Nanobody variants against the ribonuclease P protein component from Eubacteriales

Target sequence: MKFTTSLKKNHEFKRVYTRGKSVASSHVVLYCLKNGYNANRLGITVGSKVGNAVIRNRVRRRLKEIYRISEDMFSKGWDLVLVSRVRAGEADFKEIRSDFLQVAAKLGLVKQPGLKKEC

Starting nanobody: QVKLQESGGGLVQPGESLTLSCAVSVRDFSRYFVGWYRQAPGKQREMVASIDPDGAPFYLDSVKGRFTVSRDNTKNTVKLQMNSLKPEDTAIYYCNALRVGVRGAYEYWGQGTQVTVSS

Co-folded model of the target and the binder:
């Protein structure tokens, strides 16, 4: 991670869920809330219905990796919570990544390819 | 206990319209992502339309401009207006409700309602 740390405190997750904007896809839900820092914070939530502990740990690692390889595309200054849906437990990595990029783009969190340049 | 009950399915001719409705028995309905999925024979279940807690809709590309999702937080209902129906819209349509919390995403499904568009 280059400019992203972990979101850890329960009240910070709750704040993002209640005050943040969000988009859901078939495999993931992404929440975002401005944080006032020149950095991002990422929380990951994988619910018990996704599977046993082994499956949930695998999904968590996949979600973290999907963000990590995409981090350079993200704007700074966001608290982010990435939530797995049940279907993510059986999905291909590419399906989850495709959903993730789609929801991030809809939230305006990623730089638009082919549109613009950095200032 | 969360219950979802769909209604409004049926048999129609191409070009006709249907309105699906789903009643969702929950206390904090406004906090849920709600929407519609469909499954045609031999295909995977796909998201058709979703509406987030803020009321922002999300559509499958092939239904944009033809389908409209809406929610009524006072009646705990979500509706799908389906216009210009085509034979490829034939499927079982499922209502979905998704609540996100600190411990993960909780998903609930209706039993489905059949929509058949004759050729």
């Amino acid at each position: 991670m280059k400019f992203t740390t972990s979101l850890k405190k329960n009240h910070e997750f709750k704040r993002v869920y209640t005050r943040g904007k969000s988009v859901a896809s078939s495999h993931v839900v992404l929440y975002c809330l401005k944080n006032g820092y020149n950095a991002n914070r990422l929380g990951i939530t994988v619910g018990s219905k996704v599977g046993n502990a082994v499956i949930r740990n695998r999904v968590r690692r996949r979600l973290k990796e999907i963000y990590r390889i995409s981090e350079d595309m993200f704007s700074k200054g966001w608290d982010l919570v990435l939530v797995s849906r049940v279907r993510a437990g059986e999905a291909d990595f590419k399906e989850i990544r495709s959903d993730f990029l789609q929801v991030a783009a809809k939230l305006g969190l990623v730089k638009q390819p082919g549109l613009k340049k950095e200032c | 206990q969360v219950k979802l009950q769909e209604s409004g399915g049926g048999l129609v001719q191409p070009g006709e319209s249907l309105t699906l409705s789903c009643a969702v028995s929950v206390r904090d309905f406004s906090r849920y992502f709600v929407g519609w999925y469909r499954q045609a024979p031999g295909k995977q279940r796909e998201m058709v339309a979703s509406i987030d807690p803020d009321g922002a809709p999300f559509y499958l590309d092939s239904v944009k401009g033809r389908f409209t999702v809406s929610r009524d937080n006072t009646k705990n209902t979500v509706k799908l207006q389906m216009n210009s129906l085509k034979p490829e819209d034939t499927a079982i349509y499922y209502c979905n409700a998704l609540r996100v919390g600190v411990r993960g995403a909780y998903e609930y499904w209706g039993q489905g309602t059949q929509v058949t568009v004759s050729s």

The site spanned a strand surface of the target (Ser22, Ala24, Val29, Tyr31, Val83), neighboring Tyr17 and the basic Arg85–Arg87 stretch. Binder Phe33 and Val100 initially covered the strand surface, while binder Tyr37, Asn96, Leu98 and Glu107 surrounded target Arg85. Numbering is sequential along each chain, with no antibody scheme. All structures and binding outcomes were computed rather than measured. Each variant was built on, and compared with, the incumbent, the best design so far.

Variant 1. V100I/V102Y, in CDR3, was predicted to diminish binding sharply. Binder Val100 had rested on target Tyr17, Tyr31 and Val83, while Val102 grazed Tyr17. Both side chains grew, so crowding was possible, but no reliable pose emerged to show it.

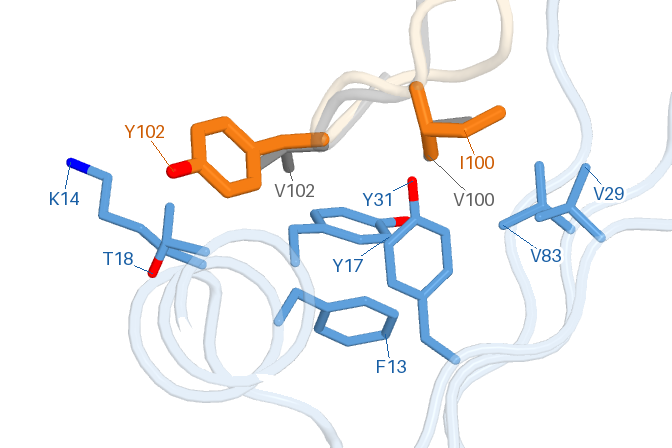
V100I/V102Y near target Tyr17, Tyr31 and Val83, with old side chains gray, new ones orange and target residues blue. Dashes in these pictures mark polar contacts in a single prediction; a bond that most other predictions lack is treated as absent in the text.

Variant 2. D52N/G101R, in CDR2 and CDR3, improved predicted binding and became the incumbent. Binder Asn52 hydrogen-bonded to the backbone of target Ser22, plausibly because an amide can donate where aspartate cannot. Arg101 lost glycine's backbone bond to target Tyr17, while binder Val102 gained packing on target Phe13. Neither swap was tested alone.

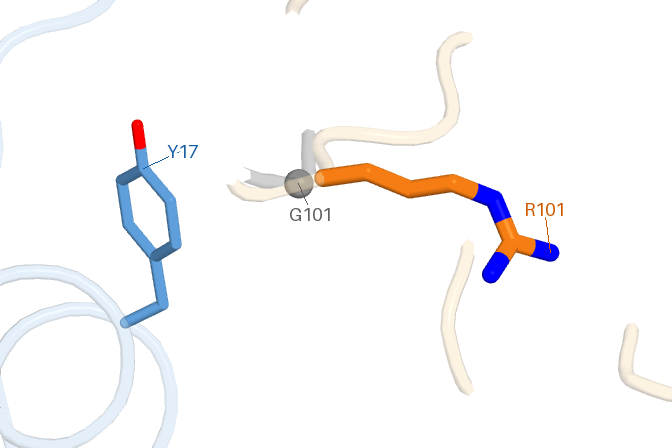
G101R beside target Tyr17.

Variant 3. V100R/G104S, in CDR3, was computed to be strongly unfavorable. No dependable pose was found. Arginine probably suited Val100's largely hydrophobic seat on target Tyr17, Tyr31 and Val83 poorly, though the serine, replacing a glycine near target Gly47, could have contributed.

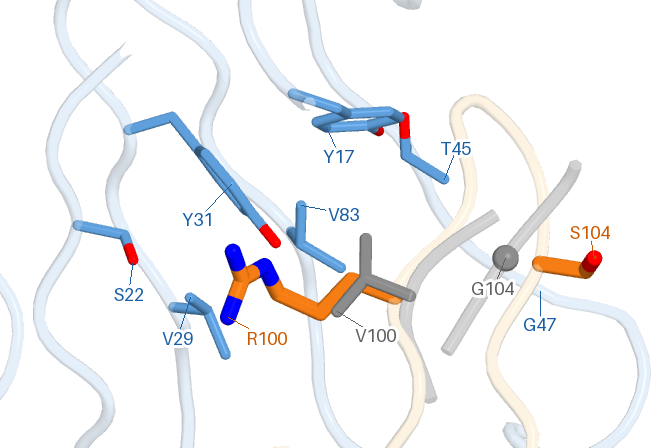
V100R/G104S laid onto the earlier pose, near target Tyr17, Tyr31, Gly47 and Val83.

Variant 4. R101K/E107P, in CDR3, greatly reduced predicted binding. The complex could not be modelled reliably. Binder Arg101 had made little contact, whereas Glu107 had formed a salt bridge with target Arg85 and bonded to the target's Val86 backbone. Proline can do neither, making it the likelier cause.

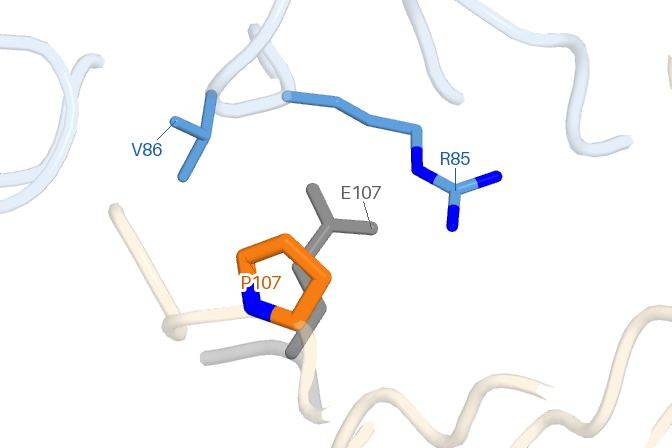
E107P laid onto the earlier pose, beside target Arg85 and Val86.

Variant 5. F33L/V100I, in CDR1 and CDR3, was inferior by the score. Ile100 kept valine's contacts, but Leu33 only skimmed target Ser22, Ala24 and Val29 and no longer reached Tyr31. The flat phenyl ring apparently covered this surface better.

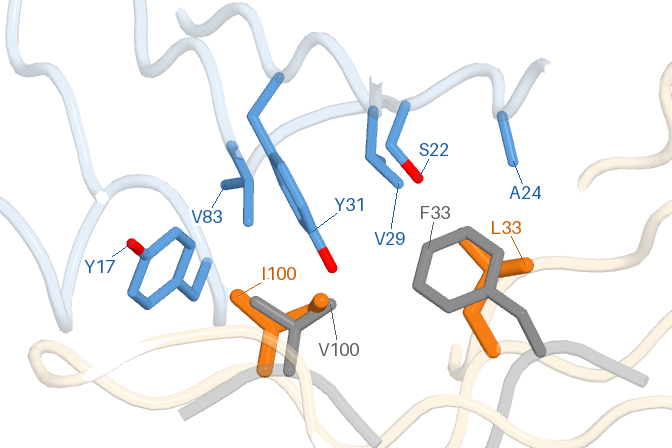
F33L/V100I against target Ser22, Ala24, Val29, Tyr31 and Val83.

Variant 6. D54R/F58V, in CDR2, was predicted to boost binding greatly and became the incumbent. Binder Asp54 had hardly met the target; Arg54 packed on target Arg19 and hydrogen-bonded to the backbone of Thr18 and Arg19. Val58 still contacted target Val23 but, in this model, not Lys106. Arginine's reach and hydrogen-bond donors offered the likelier explanation, though the swaps were not separated.

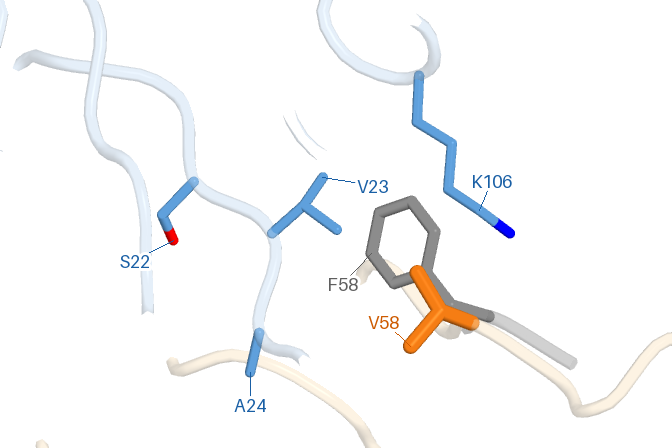
F58V near target Val23 and Lys106.

Variant 7. F33M/V58I, in CDR1 and CDR2, was predicted to be highly deleterious. Met33 retained target Ala24 and Val29 but gave up Ser22 and Tyr31, and binder Leu98 came off target Arg85. Ile58 packed on target Val23 and Lys106, so the visible losses pointed toward the missing ring.

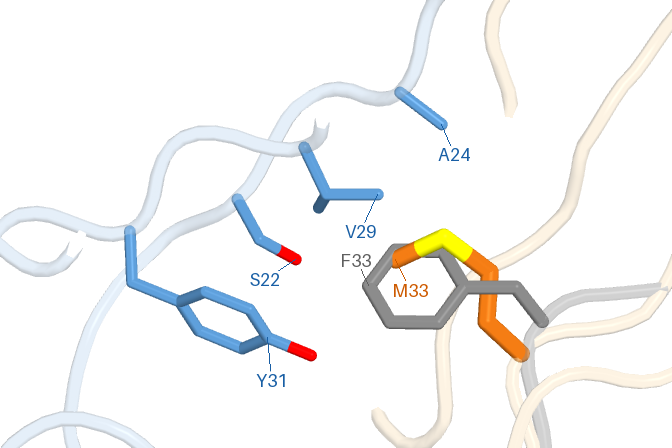
F33M against target Ser22, Ala24, Val29 and Tyr31.

Variant 8. R103G/G104D, in CDR3, was computed to be favorable and was carried forward. Binder position 103 only brushed target Thr45 before and after. Asp104 hydrogen-bonded to both the backbone and side chain of target Ser48, which glycine had merely skirted. These bonds may have anchored the loop, and shedding positive charge may also have suited this basic target.

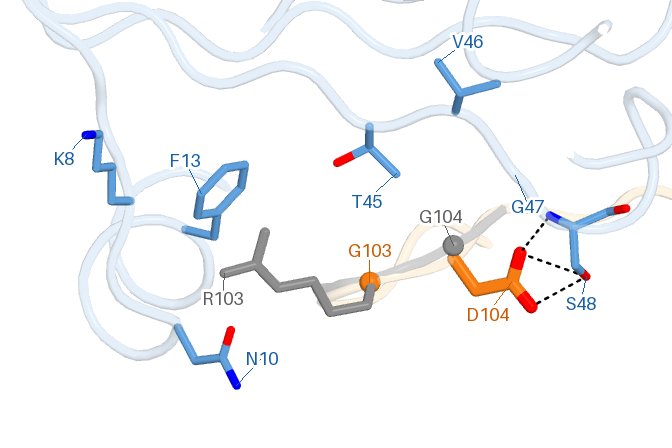
R103G/G104D near target Thr45, Gly47 and Ser48.

Variant 9. With F33M/D104Q, in CDR1 and CDR3, predicted binding was reduced. Met33 again missed target Ser22 and Tyr31, and binder Leu98 again left target Arg85. Gln104 lost both bonds to target Ser48, perhaps being too long for that position.

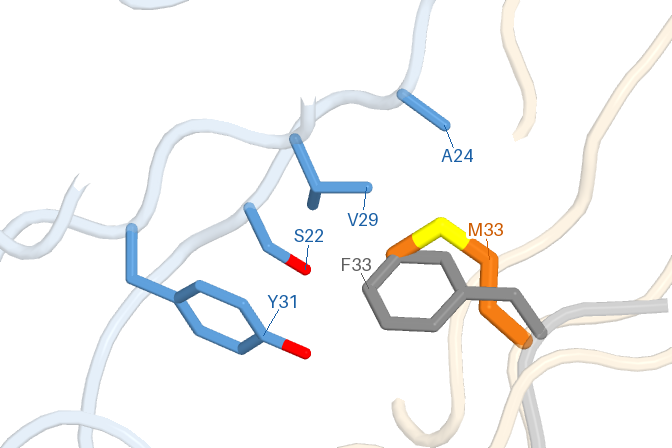
F33M beside target Ser22, Ala24, Val29 and Tyr31.

Variant 10. N52L/N96Q, in CDR2 and CDR3, was far inferior by the score. Leu52 traded asparagine's hydrogen bonds to target Ser22 for packing on Val23 and Ala24, while binder Met47 lost target Ala24. Gln96 still bonded to target Arg85. Either larger side chain might have strained the fit; the contacts did not settle which.

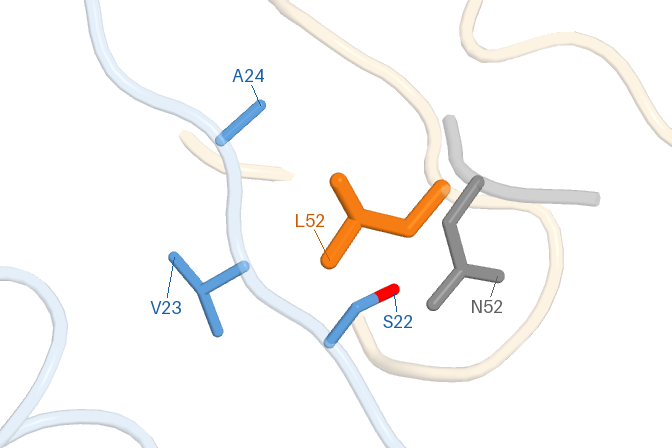
N52L near target Ser22, Val23 and Ala24.

Variant 11. R101V/A105S, in CDR3, left predicted binding essentially unchanged, and the incumbent stayed. Both binder positions made only glancing contacts before and after, 101 near target Tyr17 and 105 near target Gly47 and Ser84. Arginine thus seemed dispensable at 101.

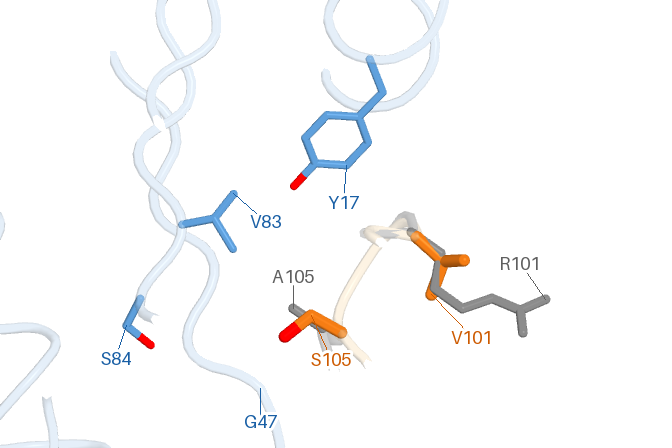
R101V/A105S near target Tyr17, Gly47 and Ser84.

Variant 12. F33T/L98Q, in CDR1 and CDR3, was predicted to diminish binding severely. Small Thr33 made only faint contact, and Gln98 exchanged leucine's packing on target Arg85 for a hydrogen bond to target Tyr31. The pose shifted, breaking backbone hydrogen bonds from binder Arg45 to target Arg87 and binder Asn52 to target Ser22. Polar groups apparently could not replace the two hydrophobic supports.

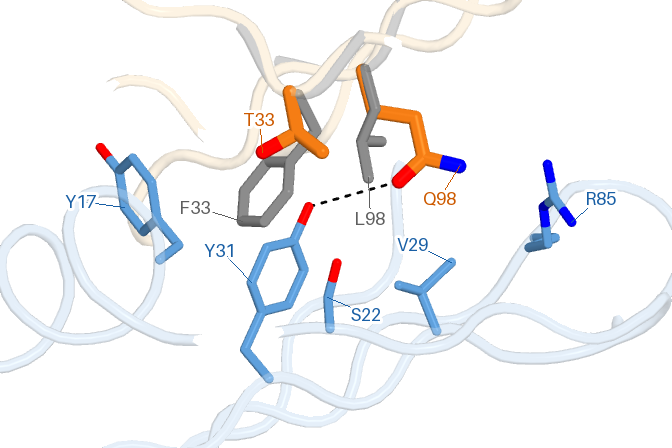
F33T/L98Q near target Tyr31 and Arg85, with the old binder laid onto the new pose.

Variant 13. N52G/V58P, in CDR2, was predicted to be neutral and was not kept. Gly52 lost the bonds to target Ser22, while Pro58 held target Val23 but not Lys106. Binder Arg54 gained packing on target Lys21 and a backbone-to-backbone bond with Ser22, possibly compensating. Losing asparagine alone therefore seemed insufficient to explain variant 10.

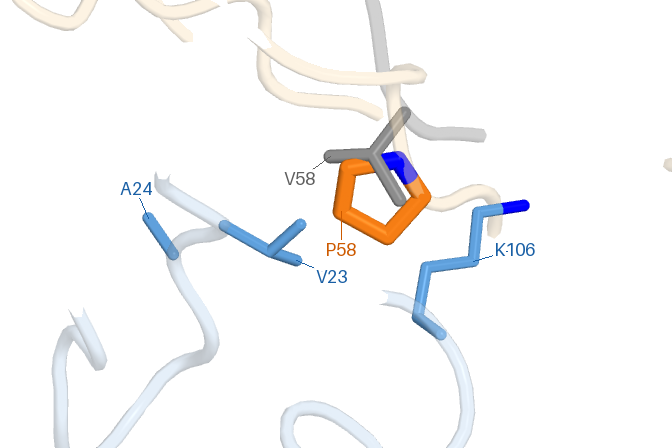
V58P near target Val23, Ala24 and Lys106.

Variant 14. For S50N/Y106Q, in CDR2 and CDR3, predicted binding was about level, leaving the incumbent in place. Asn50, like serine, only grazed target Ala24, and Gln106 lost tyrosine's faint contact with target Lys49. Neither position appeared to contribute much.

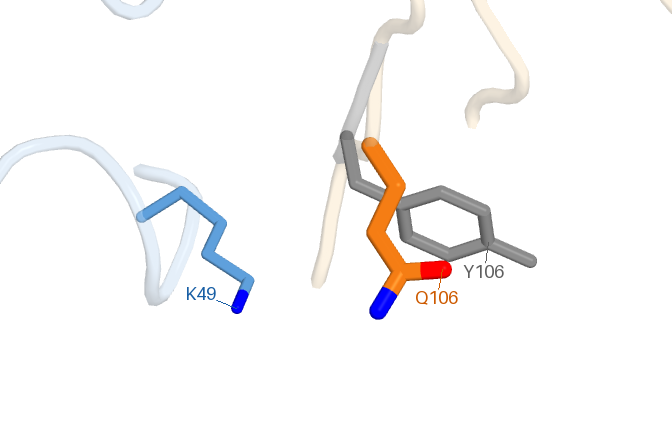
Y106Q near target Lys49.

Variant 15. V58Y/Y59E, in CDR2, was comparable to the incumbent by the score and was not adopted. Tyr58 kept target Val23 and Lys106, adding packing on target Val103 and a hydrogen bond to target Gln102. Glu59 made no steady contact, and binder Glu107 lost packing on target Val86. Position 58 thus seemed to accommodate a ring, without a net gain.

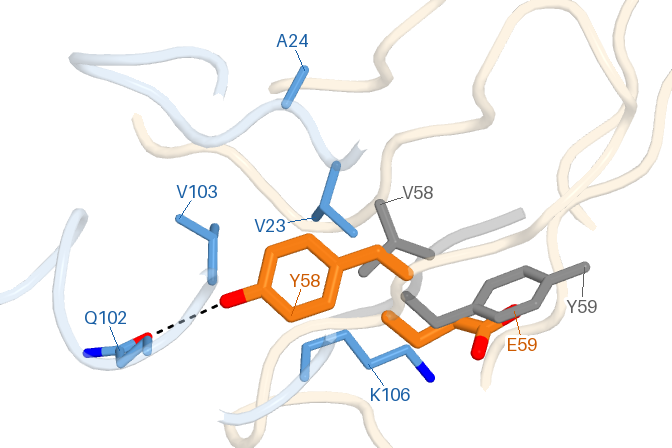
V58Y/Y59E near target Val23, Gln102, Val103 and Lys106.

Variant 16. F33L/D104N, in CDR1 and CDR3, was computed to be unfavorable. Asn104 preserved both bonds to target Ser48, whereas Leu33 again sat loosely on the strand surface and binder Leu98 lost target Arg85. This implicated position 33, although losing aspartate's charge could also have mattered.

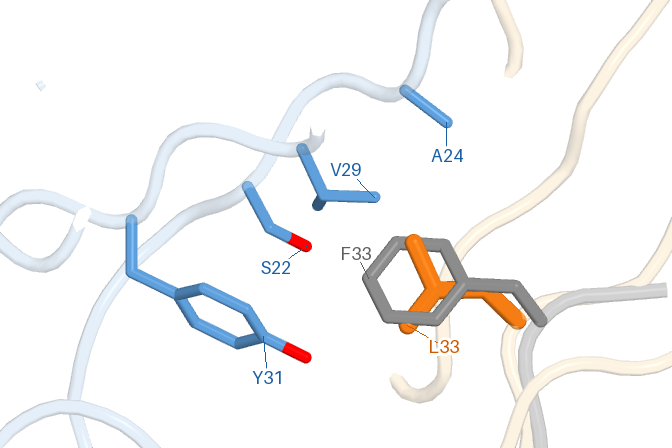
F33L beside target Ser22, Ala24, Val29 and Tyr31.

Variant 17. V100I/Y106D, in CDR3, made no real difference to predicted binding, so the incumbent remained. Ile100 added target Val29 to valine's contacts. Asp106 formed a salt bridge with target Lys49, perhaps offset by binder Glu107 losing its bond to the target's Val86 backbone. Isoleucine's apparent tolerance here cast suspicion on V102Y in variant 1 and F33L in variant 5.

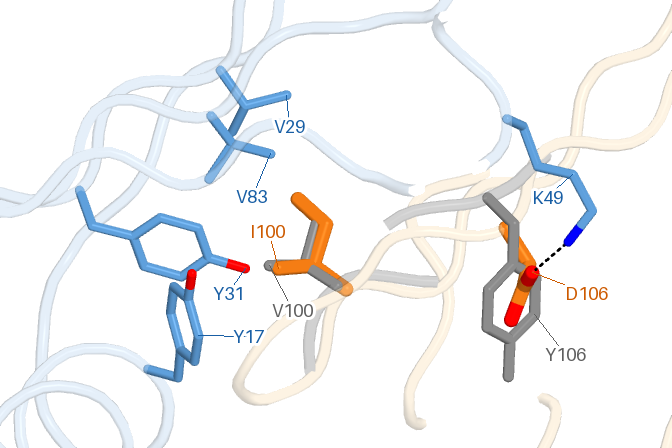
V100I/Y106D near target Tyr17, Val29, Tyr31, Lys49 and Val83.

The best design was variant 8, carrying D52N/D54R/F58V/G101R/R103G/G104D. Its interface was modelled with confidence, and its predicted binding was far superior to the starting nanobody's.

Final sequence: QVKLQESGGGLVQPGESLTLSCAVSVRDFSRYFVGWYRQAPGKQREMVASINPRGAPVYLDSVKGRFTVSRDNTKNTVKLQMNSLKPEDTAIYYCNALRVRVGDAYEYWGQGTQVTVSS

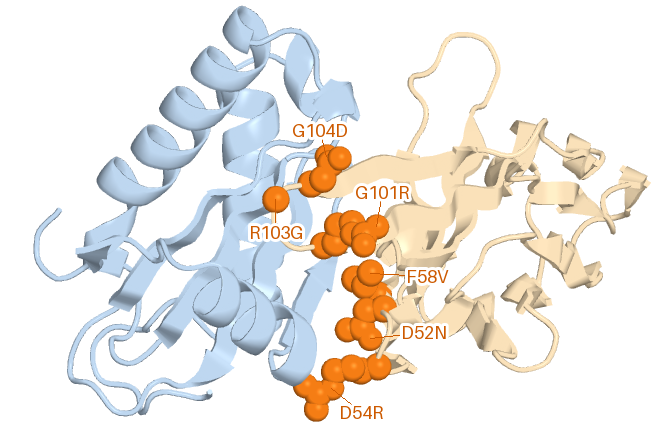
The final complex, with the target pale blue, the binder pale orange and side chains that differ from the start as orange spheres.

The predictions favored a hydrophobic center: binder Phe33 over target Ser22, Ala24, Val29 and Tyr31, and valine or isoleucine at binder 100 against target Tyr17, Tyr31 and Val83. Every variant replacing Phe33 was inferior by the score, though each carried a second swap. Around target Arg85, they favored keeping binder Tyr37 and Asn96 for hydrogen bonds, Leu98 for packing and Glu107 for charge.

At the edges, the predictions favored hydrogen bonds to the target backbone: binder Arg54 to target Arg19, Asn52 to target Ser22, and a short acceptor such as Asp104 to target Ser48. Binder positions 50, 58, 59, 101, 105 and 106 appeared more permissive, and extra contacts there brought no predicted gain by themselves. The changes to avoid, all inferred from paired swaps, were losing the ring at 33, arginine at 100, tyrosine at 102, proline at 107, glutamine at 98 or 104, and N52L together with N96Q.